# Designing a minibinder against a Rhodococcus DUF1877 protein

The target, a DUF1877 family protein from Rhodococcus, or possibly one domain of it: MEETGRSEFSCDTDKAWDPILCTLSSMGYERVSENWPAYGVILGDEDLNTDTDDQLVTYLAPDRVAEVSSYLAEVTESEFGVRYDAMPLDDRNPEYGSDERGYAWGWLQEVADFFQRAARERRHVVFTVRF

The starting binder, 66 residues long: MLTRIEREALKARDAQRAGQKVRQIIIAFPDGKKALKKLLPEIKRLASQDPESLLDFLEEIVEADR

Structure prediction before any mutation:
């Protein structure tokens, strides 16, 4: 039993949400069917908050949570590295230098574990971002 | 044409690259969208204060459902 000081039904992605999304798909932030389930990992599906600027609250229903969980379970460290190396340089964050791949991979493991637990319990997932 | 989700997410990315603290918090609720929408006013209020308060609130709700 690994206790990390986190709730098993919450996850903080720190700054990794951006490099995770850009690595998982060359389409990045595009919300088109061809980029599903990659965009679902970070952006969710449905916009729950439409009237407050600089705040995003999005949602995934349990069936879609299961799709995201299955997708993440198939991403190996080797495949993640290949996708990261194919990323356009403009999508990389120069502040991390050579550490960005490992940083993003580490947080992706936390996200994948979270989605596996959420899918197992048939939970709804909410993403929040305030900036 | 970008959706609101795409526009706001790209704004958040730009803010983060400019040095602003931007954090994403993800929560797995046992209840559906109808129940979540009732919580939206409190979620938005806490998000305006700080991410730690929002996280505490959401985790308390999720744990209370056990």
């Amino acid at each position: 039993m690994e206790e990390t000081g986190r709730s098993e039904f919450s996850c903080d992605t720190d700054k990794a949400w951006d490099p995770i999304l850009c690595t998982l798909s060359s389409m990045g932030y595009e919300r088109v069917s061809e980029n599903w389930p990659a965009y679902g990992v970070i952006l969710g599906d449905e916009d729950l908050n439409t009237d407050t600027d600089d705040q995003l609250v999005t949602y995934l229903a349990p069936d879609r949570v299961a799709e995201v969980s299955s997708y993440l379970a198939e991403v190996t460290e080797s495949e993640f590295g290949v996708r990261y190396d194919a990323m356009p340089l403009d999508d990389r964050n120069p502040e991390y230098g050579s550490d960005e791949r490992g940083y993003a991979w580490g947080w992706l493991q936390e996200v994948a574990d979270f989605f596996q637990r959420a899918a197992r319990e048939r939970r709804h997932v909410v993403f929040t971002v305030r900036f | 044409m970008l959706t609101r989700i795409e526009r706001e997410a790209l704004k958040a990315r730009d803010a983060q690259r400019a040095g602003q603290k931007v954090r994403q918090i993800i929560i797995a609720f046992p209840d559906g969208k109808k129940a979540l929408k009732k919580l939206l006013p409190e979620i938005k209020r806490l998000a305006s204060q700080d991410p730690e308060s929002l996280l505490d609130f959401l985790e308390e709700i999720v744990e209370a459902d056990r």

The binder's single strand, residues 23 to 29, ran between two stretches of target backbone, Phe9 to Thr13 and His124 to Thr128. Its first helix lay across the target's Trp17, Tyr29 and Phe131, among several aspartates. Its second and third helices covered the region around the target's Leu48, Tyr59 and Thr128.

Every structure and every change in binding here was computed, and none was measured. Each variant was built on the current lead, initially the starting binder, and compared with it.

## The first helix and its neighbours

The predicted effect of R13F/A47R was that binding got much weaker. No reliable complex could be modelled. The binder's Arg13 had formed a salt bridge with the target's Asp91 and lain against Trp17, Asp18 and Tyr29, while Ala47, in the second helix, had touched the target's Arg130. Phenylalanine may have suited the acidic pocket poorly, or the new arginine may have been repelled by Arg130.

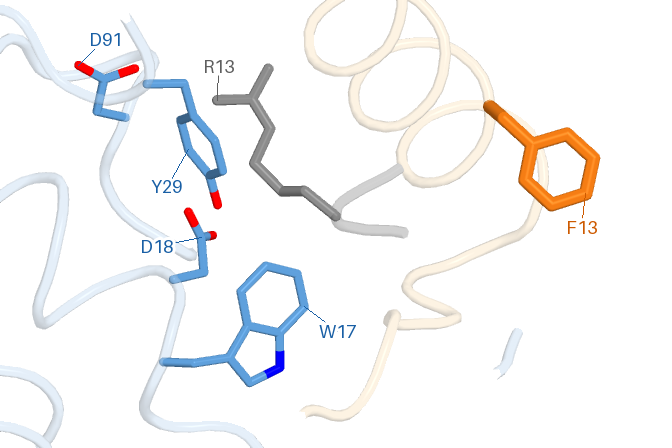
R13F laid onto the earlier pose beside the target's Trp17, Asp18, Tyr29 and Asp91, with the old side chain gray, the new one orange and target residues blue. Each close-up shows one of several predicted models, with close polar atoms joined by dashes; the text goes by what most predictions agree on, which may be fewer bonds.

With Q16I/I26P/I27G applied, binding was predicted to go down. In the first helix, Ile16 lost glutamine's hydrogen bonds to the target's Lys15 and Trp17. The strand stayed paired, but Pro26 no longer reached the target's Thr13, and Gly27 had no side chain to rest on Ser10. Proline and glycine also tend to destabilize strands, which may have added to the cost.

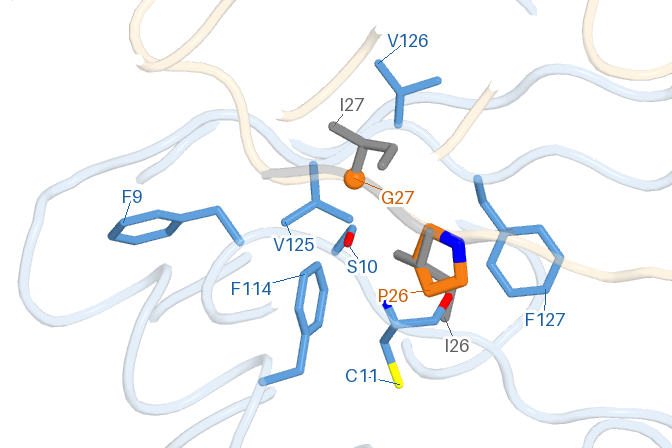
I26P and I27G with the target's Ser10, Cys11, Phe114, Val126 and Phe127.

Next to the current lead, the L40Y/K44R variant was predicted to bind about equally well. In the second helix, Tyr40 kept leucine's contact with the target's Leu48 and added a hydrogen bond to Glu46. Arg44 left the target's Asn49, Asp51 and Thr52 for a salt bridge with Glu46, which the binder's Lys33 gave up. This looked like an exchange of partners with little net gain.

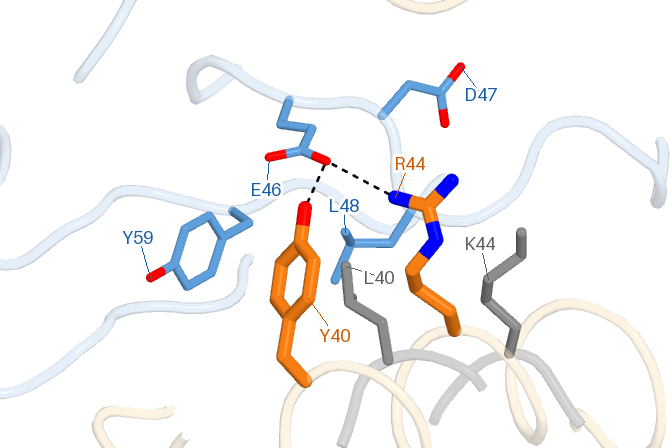
L40Y and K44R with the target's Glu46, Leu48 and Tyr59, the old binder laid onto the new pose.

The effect of R4L/L10W, both in the first helix, was weaker predicted binding. Arg4 had bridged to the target's Asp47 and hydrogen-bonded to the backbone of Asn49, Thr52 and Gln55, whereas leucine found no lasting partner. Trp10 reached beyond the target's Tyr29 to Trp17, Leu56 and Phe131, but the binder shifted position. The added aromatic contact apparently could not replace a polar anchor.

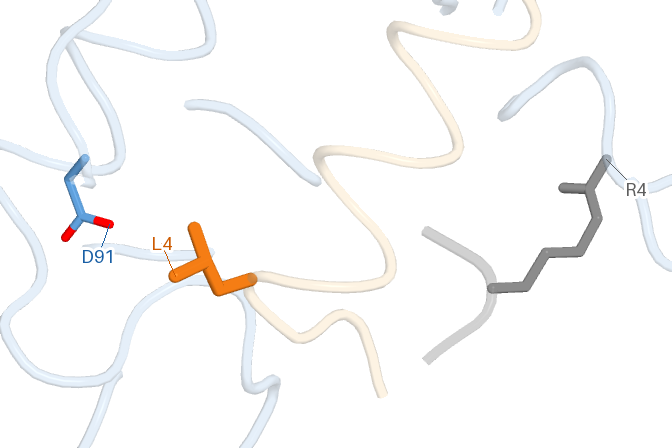
R4L with the target's Asp91, the old binder laid onto the new pose.

With E8R/A12G/A28E applied, binding was expected to fall. The binder's Glu8 had sat near the like-charged Asp53 and Asp54 of the target, and arginine formed salt bridges with Asp47 and Asp53. On the strand, Glu28 bridged to the target's Arg123. However, Gly12 nearly lost alanine's hold on the target's Trp17 and Phe131. A glycine in the helix, or a charge beside the target's Phe9 and Phe114, may have outweighed the new pairings.

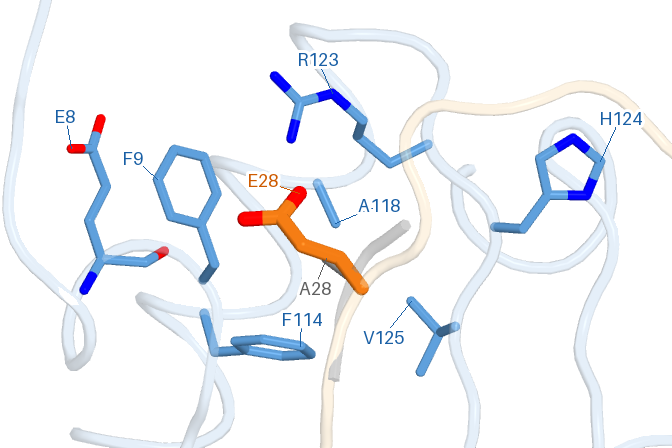
A28E among the target's Phe9, Phe114, Ala118 and Arg123.

## Polar contacts along the flanks

Next to the current lead, R23H/L40Y showed about the same predicted binding. At the start of the strand, His23 traded arginine's salt bridge with the target's Asp12 for backbone pairing and contact with Arg130. Tyr40 again lay against the target's Leu48, this time without the bond to Glu46. Both positions seemed to have some latitude.

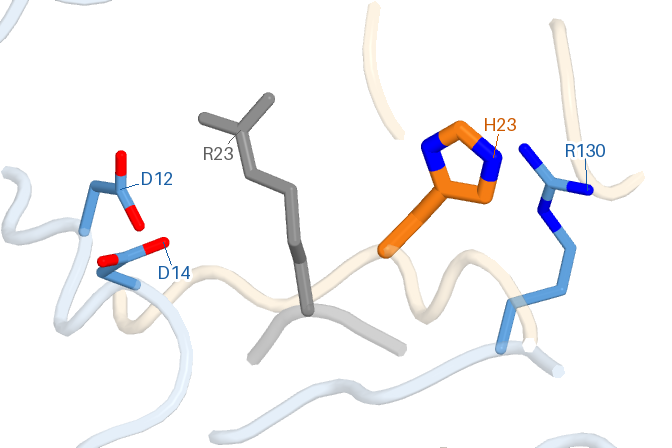
R23H beside the target's Asp12, Asp14 and Arg130.

The predicted effect of Q16M/K44Y was that binding got neither stronger nor weaker. Met16 stayed against the target's Lys15 and Trp17 without glutamine's hydrogen bonds. Tyr44 lost the salt bridge to the target's Asp51, kept a hydrogen bond to Asn49 and reached Val57. Since the bonds at position 16 could be spared, the earlier Q16I/I26P/I27G setback more plausibly came from the strand.

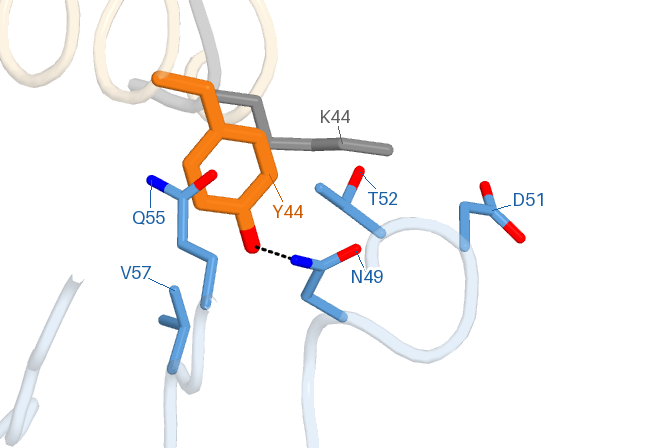
K44Y with the target's Asn49, Asp51, Thr52, Gln55 and Val57.

With A9E/A12M applied, computed binding went down. These first-helix alanines had fitted against the target's aromatic rings, Ala9 on Tyr29 and Ala12 on Trp17 and Phe131. Neither replacement held a contact, the binder moved, and its Arg4 lost the target's Asp47. The helix probably sat too close to leave room for longer side chains.

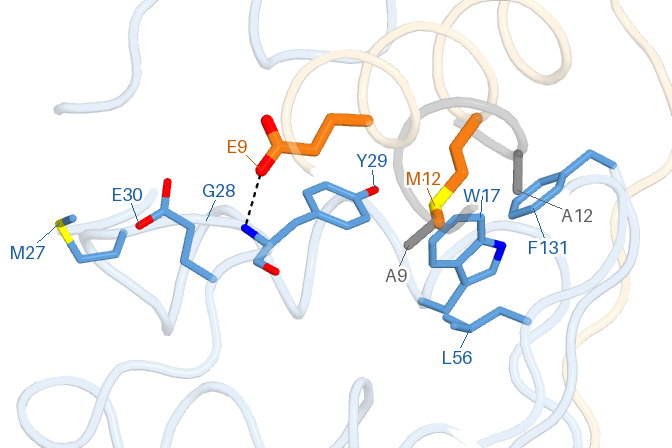
A9E and A12M near the target's Trp17, Tyr29, Leu56 and Phe131.

## The strand, its loops and the target's Asp18 pocket

Next to the current lead, the I27Y/D31P variant was predicted to bind better. Tyr27 kept the backbone pairing with the target's Val126 and the contact with Ser10, and also reached Thr128. In the following loop, Asp31 had only grazed the target's His124, whereas proline settled against Arg122. Aromatic residues suit strands and proline can steady a turn, so either could have helped. Both mutations were carried forward as the current lead.

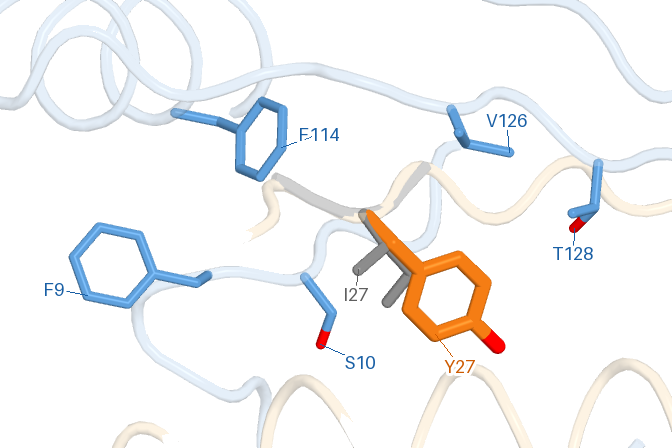
I27Y with the target's Phe9, Ser10, Val126 and Thr128.

The effect of R13D/L55F was far weaker computed binding. The prediction produced no dependable placement for the binder. Its Arg13 had bridged to the target's Asp18 and Asp91, so aspartate would put like charges together. Leu55, in the third helix, had rested on the target's Thr128, where a ring may also have fitted badly.

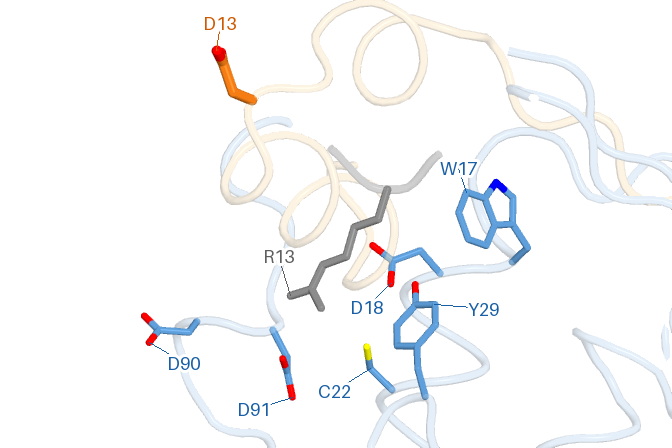
R13D laid onto the earlier pose, near the target's Asp18, Tyr29, Asp90 and Asp91.

With R13H/Q20L applied, binding was predicted to stay about flat. His13 replaced arginine's salt bridges with hydrogen bonds to the target's Asp18 and Tyr29. In the loop before the strand, Leu20 lost glutamine's faint contact with the target's Phe131. Position 13 thus seemed to need a hydrogen-bond donor more than a full positive charge, and neither phenylalanine nor aspartate had offered one.

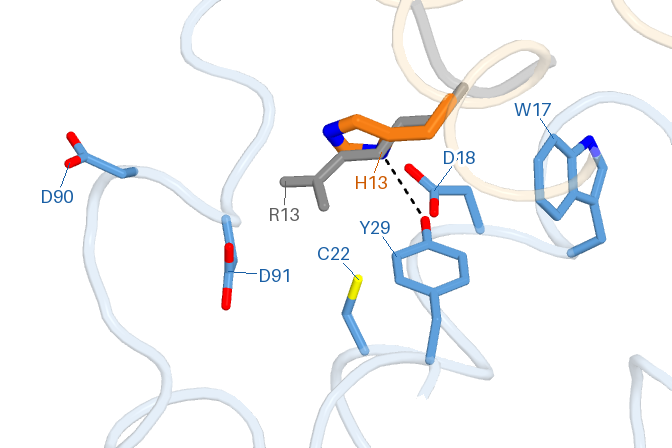
R13H with the target's Trp17, Asp18, Tyr29 and Asp91.

Next to the current lead, V22T/L39F/D65K had much stronger predicted binding. Just before the strand, Thr22 kept valine's contact with the target's Phe131 but not Trp17. Position 39, in the second helix, had no persistent target contact before or after, and Lys65, in the tail, lost aspartate's salt bridge to the target's Arg123. Elsewhere, the binder's Phe29 gained the target's Tyr59, and Pro51 hydrogen-bonded through its backbone to Arg130. These contacts did not explain so large a gain. All three mutations were kept in the current lead.

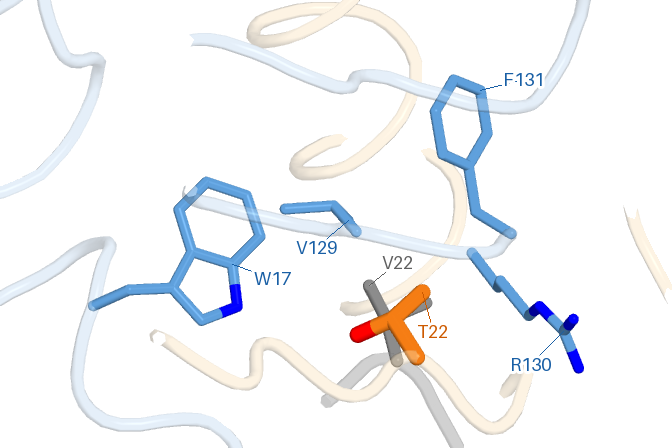
V22T beside the target's Trp17, Arg130 and Phe131.

The expected effect of E8L/I25P was little change in binding. Leu8 removed the like charge near the target's Asp53 and Asp54 and touched Leu56, but lost a hydrogen bond to the Asp54 backbone. Pro25 preserved the strand's pairing with the target's Thr128. Nearby, the binder's Lys11 lost its bridge to the target's Asp54, so gains and losses may have cancelled.

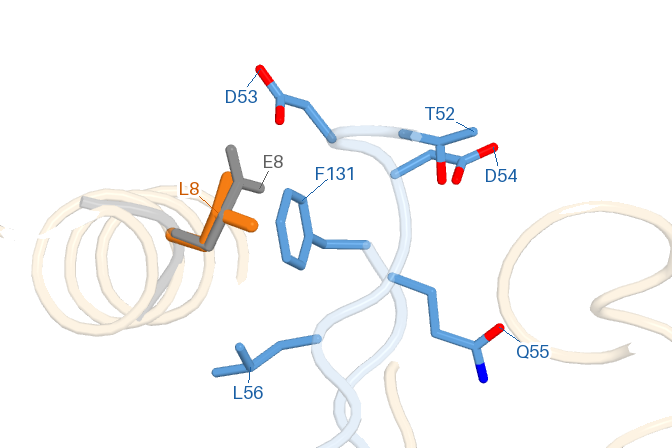
E8L with the target's Asp53, Asp54, Leu56 and Phe131.

With I25P/I26Q/P31L applied, predicted binding dropped sharply. Pro25 again paired with the target's Thr128. Gln26 hydrogen-bonded to the backbone of the target's Val41, but placed a polar group against Phe114 and Phe127, where isoleucine had been. Leu31 lost proline's contacts with the target's Arg122 and Arg123. As I25P had just been tolerated, the other two mutations were likelier causes.

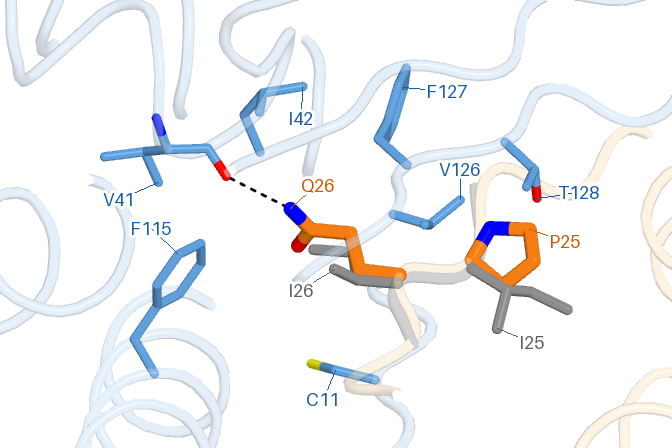
I25P and I26Q with the target's Cys11, Val41, Phe127 and Thr128.

## The outer helices and the strand's ends

Next to the current lead, the E6D/K21R/V62Y variant was predicted to bind far worse. In the first helix, Asp6 lost glutamate's hydrogen bond to the backbone of the target's Arg31, while Arg21, in a loop, stayed as marginal as lysine. In the third helix, Tyr62 kept the target's Phe9 and reached Arg6 and Arg123. However, the binder's Tyr27, Phe29 and Pro31 all lost contacts, suggesting that the larger ring may have crowded the strand.

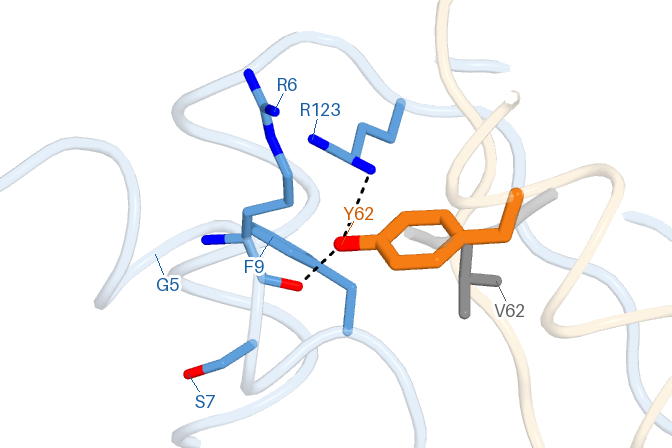
V62Y with the target's Arg6, Phe9 and Arg123.

The predicted effect of Q24V/F29L/S48G was that binding got weaker. On the strand, Val24 lost glutamine's side-chain hydrogen bonds to the target's Thr13 and Ile42, and Leu29 fell short of Tyr59. In the second helix, Gly48 gave up serine's bond to the target's Asp51. Each smaller side chain surrendered something, so the cost could have been shared.

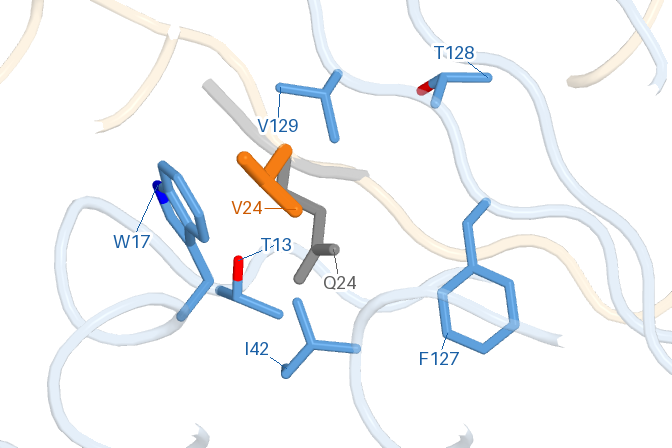
Q24V with the target's Thr13, Trp17, Ile42 and Val129.

With I25P/K65D applied, binding was expected to stay roughly level. Pro25 retained the pairing with the target's Thr128, and neither residue at position 65 held a target contact. Reversing D65K at no evident cost suggested that the earlier large gain owed more to V22T or L39F.

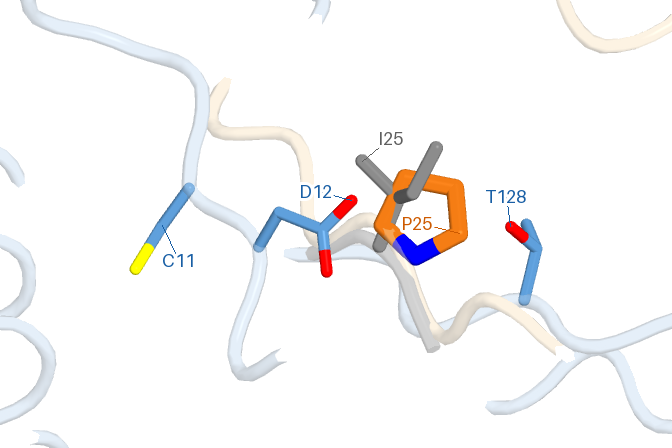
I25P beside the target's Cys11, Asp12 and Thr128.

Next to the current lead, E6M/I43P/L55Y had far weaker predicted binding. Met6 left the target's Glu30 and Arg31 for Val32 and Leu43, losing glutamate's hydrogen bond. Pro43 lost isoleucine's light target contacts and probably strained the second helix. Tyr55 no longer touched the target's Thr128, which leucine had covered. Any of these could have contributed.

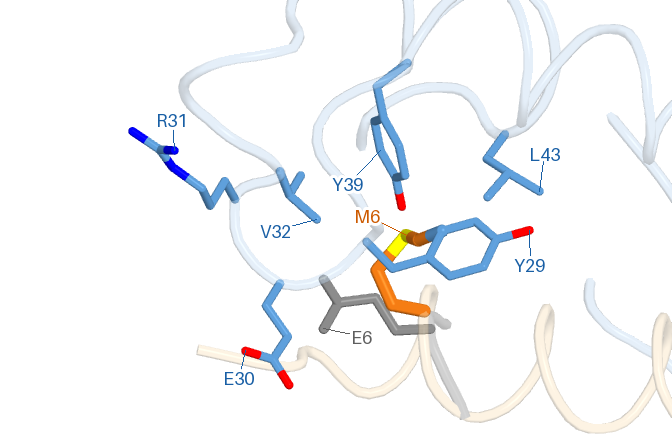
E6M among the target's Glu30, Arg31, Val32 and Leu43.

## What this target wants

The best design carried V22T/I27Y/D31P/L39F/D65K. It was predicted to bind far better than the start, with a confidently modelled interface.

Its sequence: MLTRIEREALKARDAQRAGQKTRQIIYAFPPGKKALKKFLPEIKRLASQDPESLLDFLEEIVEAKR

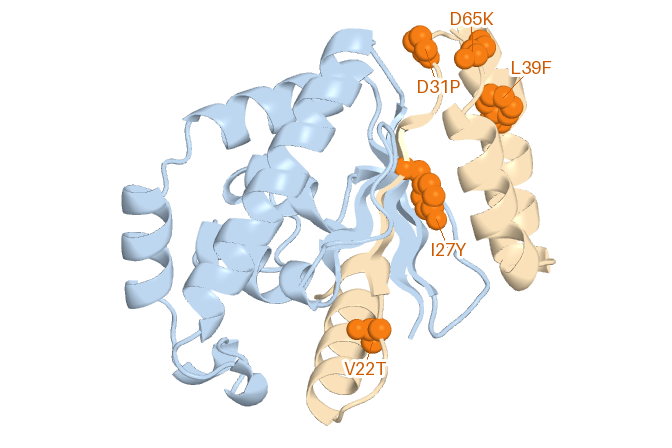
The final complex, with the target pale blue, the binder pale orange and side chains that differ from the start as orange spheres.

Because mutations came in groups, preferences at single positions remained inferences. On the binder's strand, the predictions favored intact backbone pairing, polar Gln24, hydrophobic Ile26, small Ala28 and aromatic rings at 27 and 29. Pro31 and Thr22 on either side, and Phe39 away from the target, arrived with the predicted gains.

In the binder's first helix, they favored Arg4 toward the target's Asp47, Glu6 toward Arg31, alanines at 9 and 12 against the aromatic rings, and arginine or histidine at 13 toward Asp18. Binder positions 8, 16, 23, 25, 40, 44 and 65 tolerated some change.

The predictions argued against acid or phenylalanine at binder position 13, long side chains at 9 and 12, proline or glutamine at 26, large rings at 55 and 62, and new glycines or prolines within the helices. Extra salt bridges alone did not ensure better predicted binding, and preserving the close fit of strand and first helix appeared to matter more.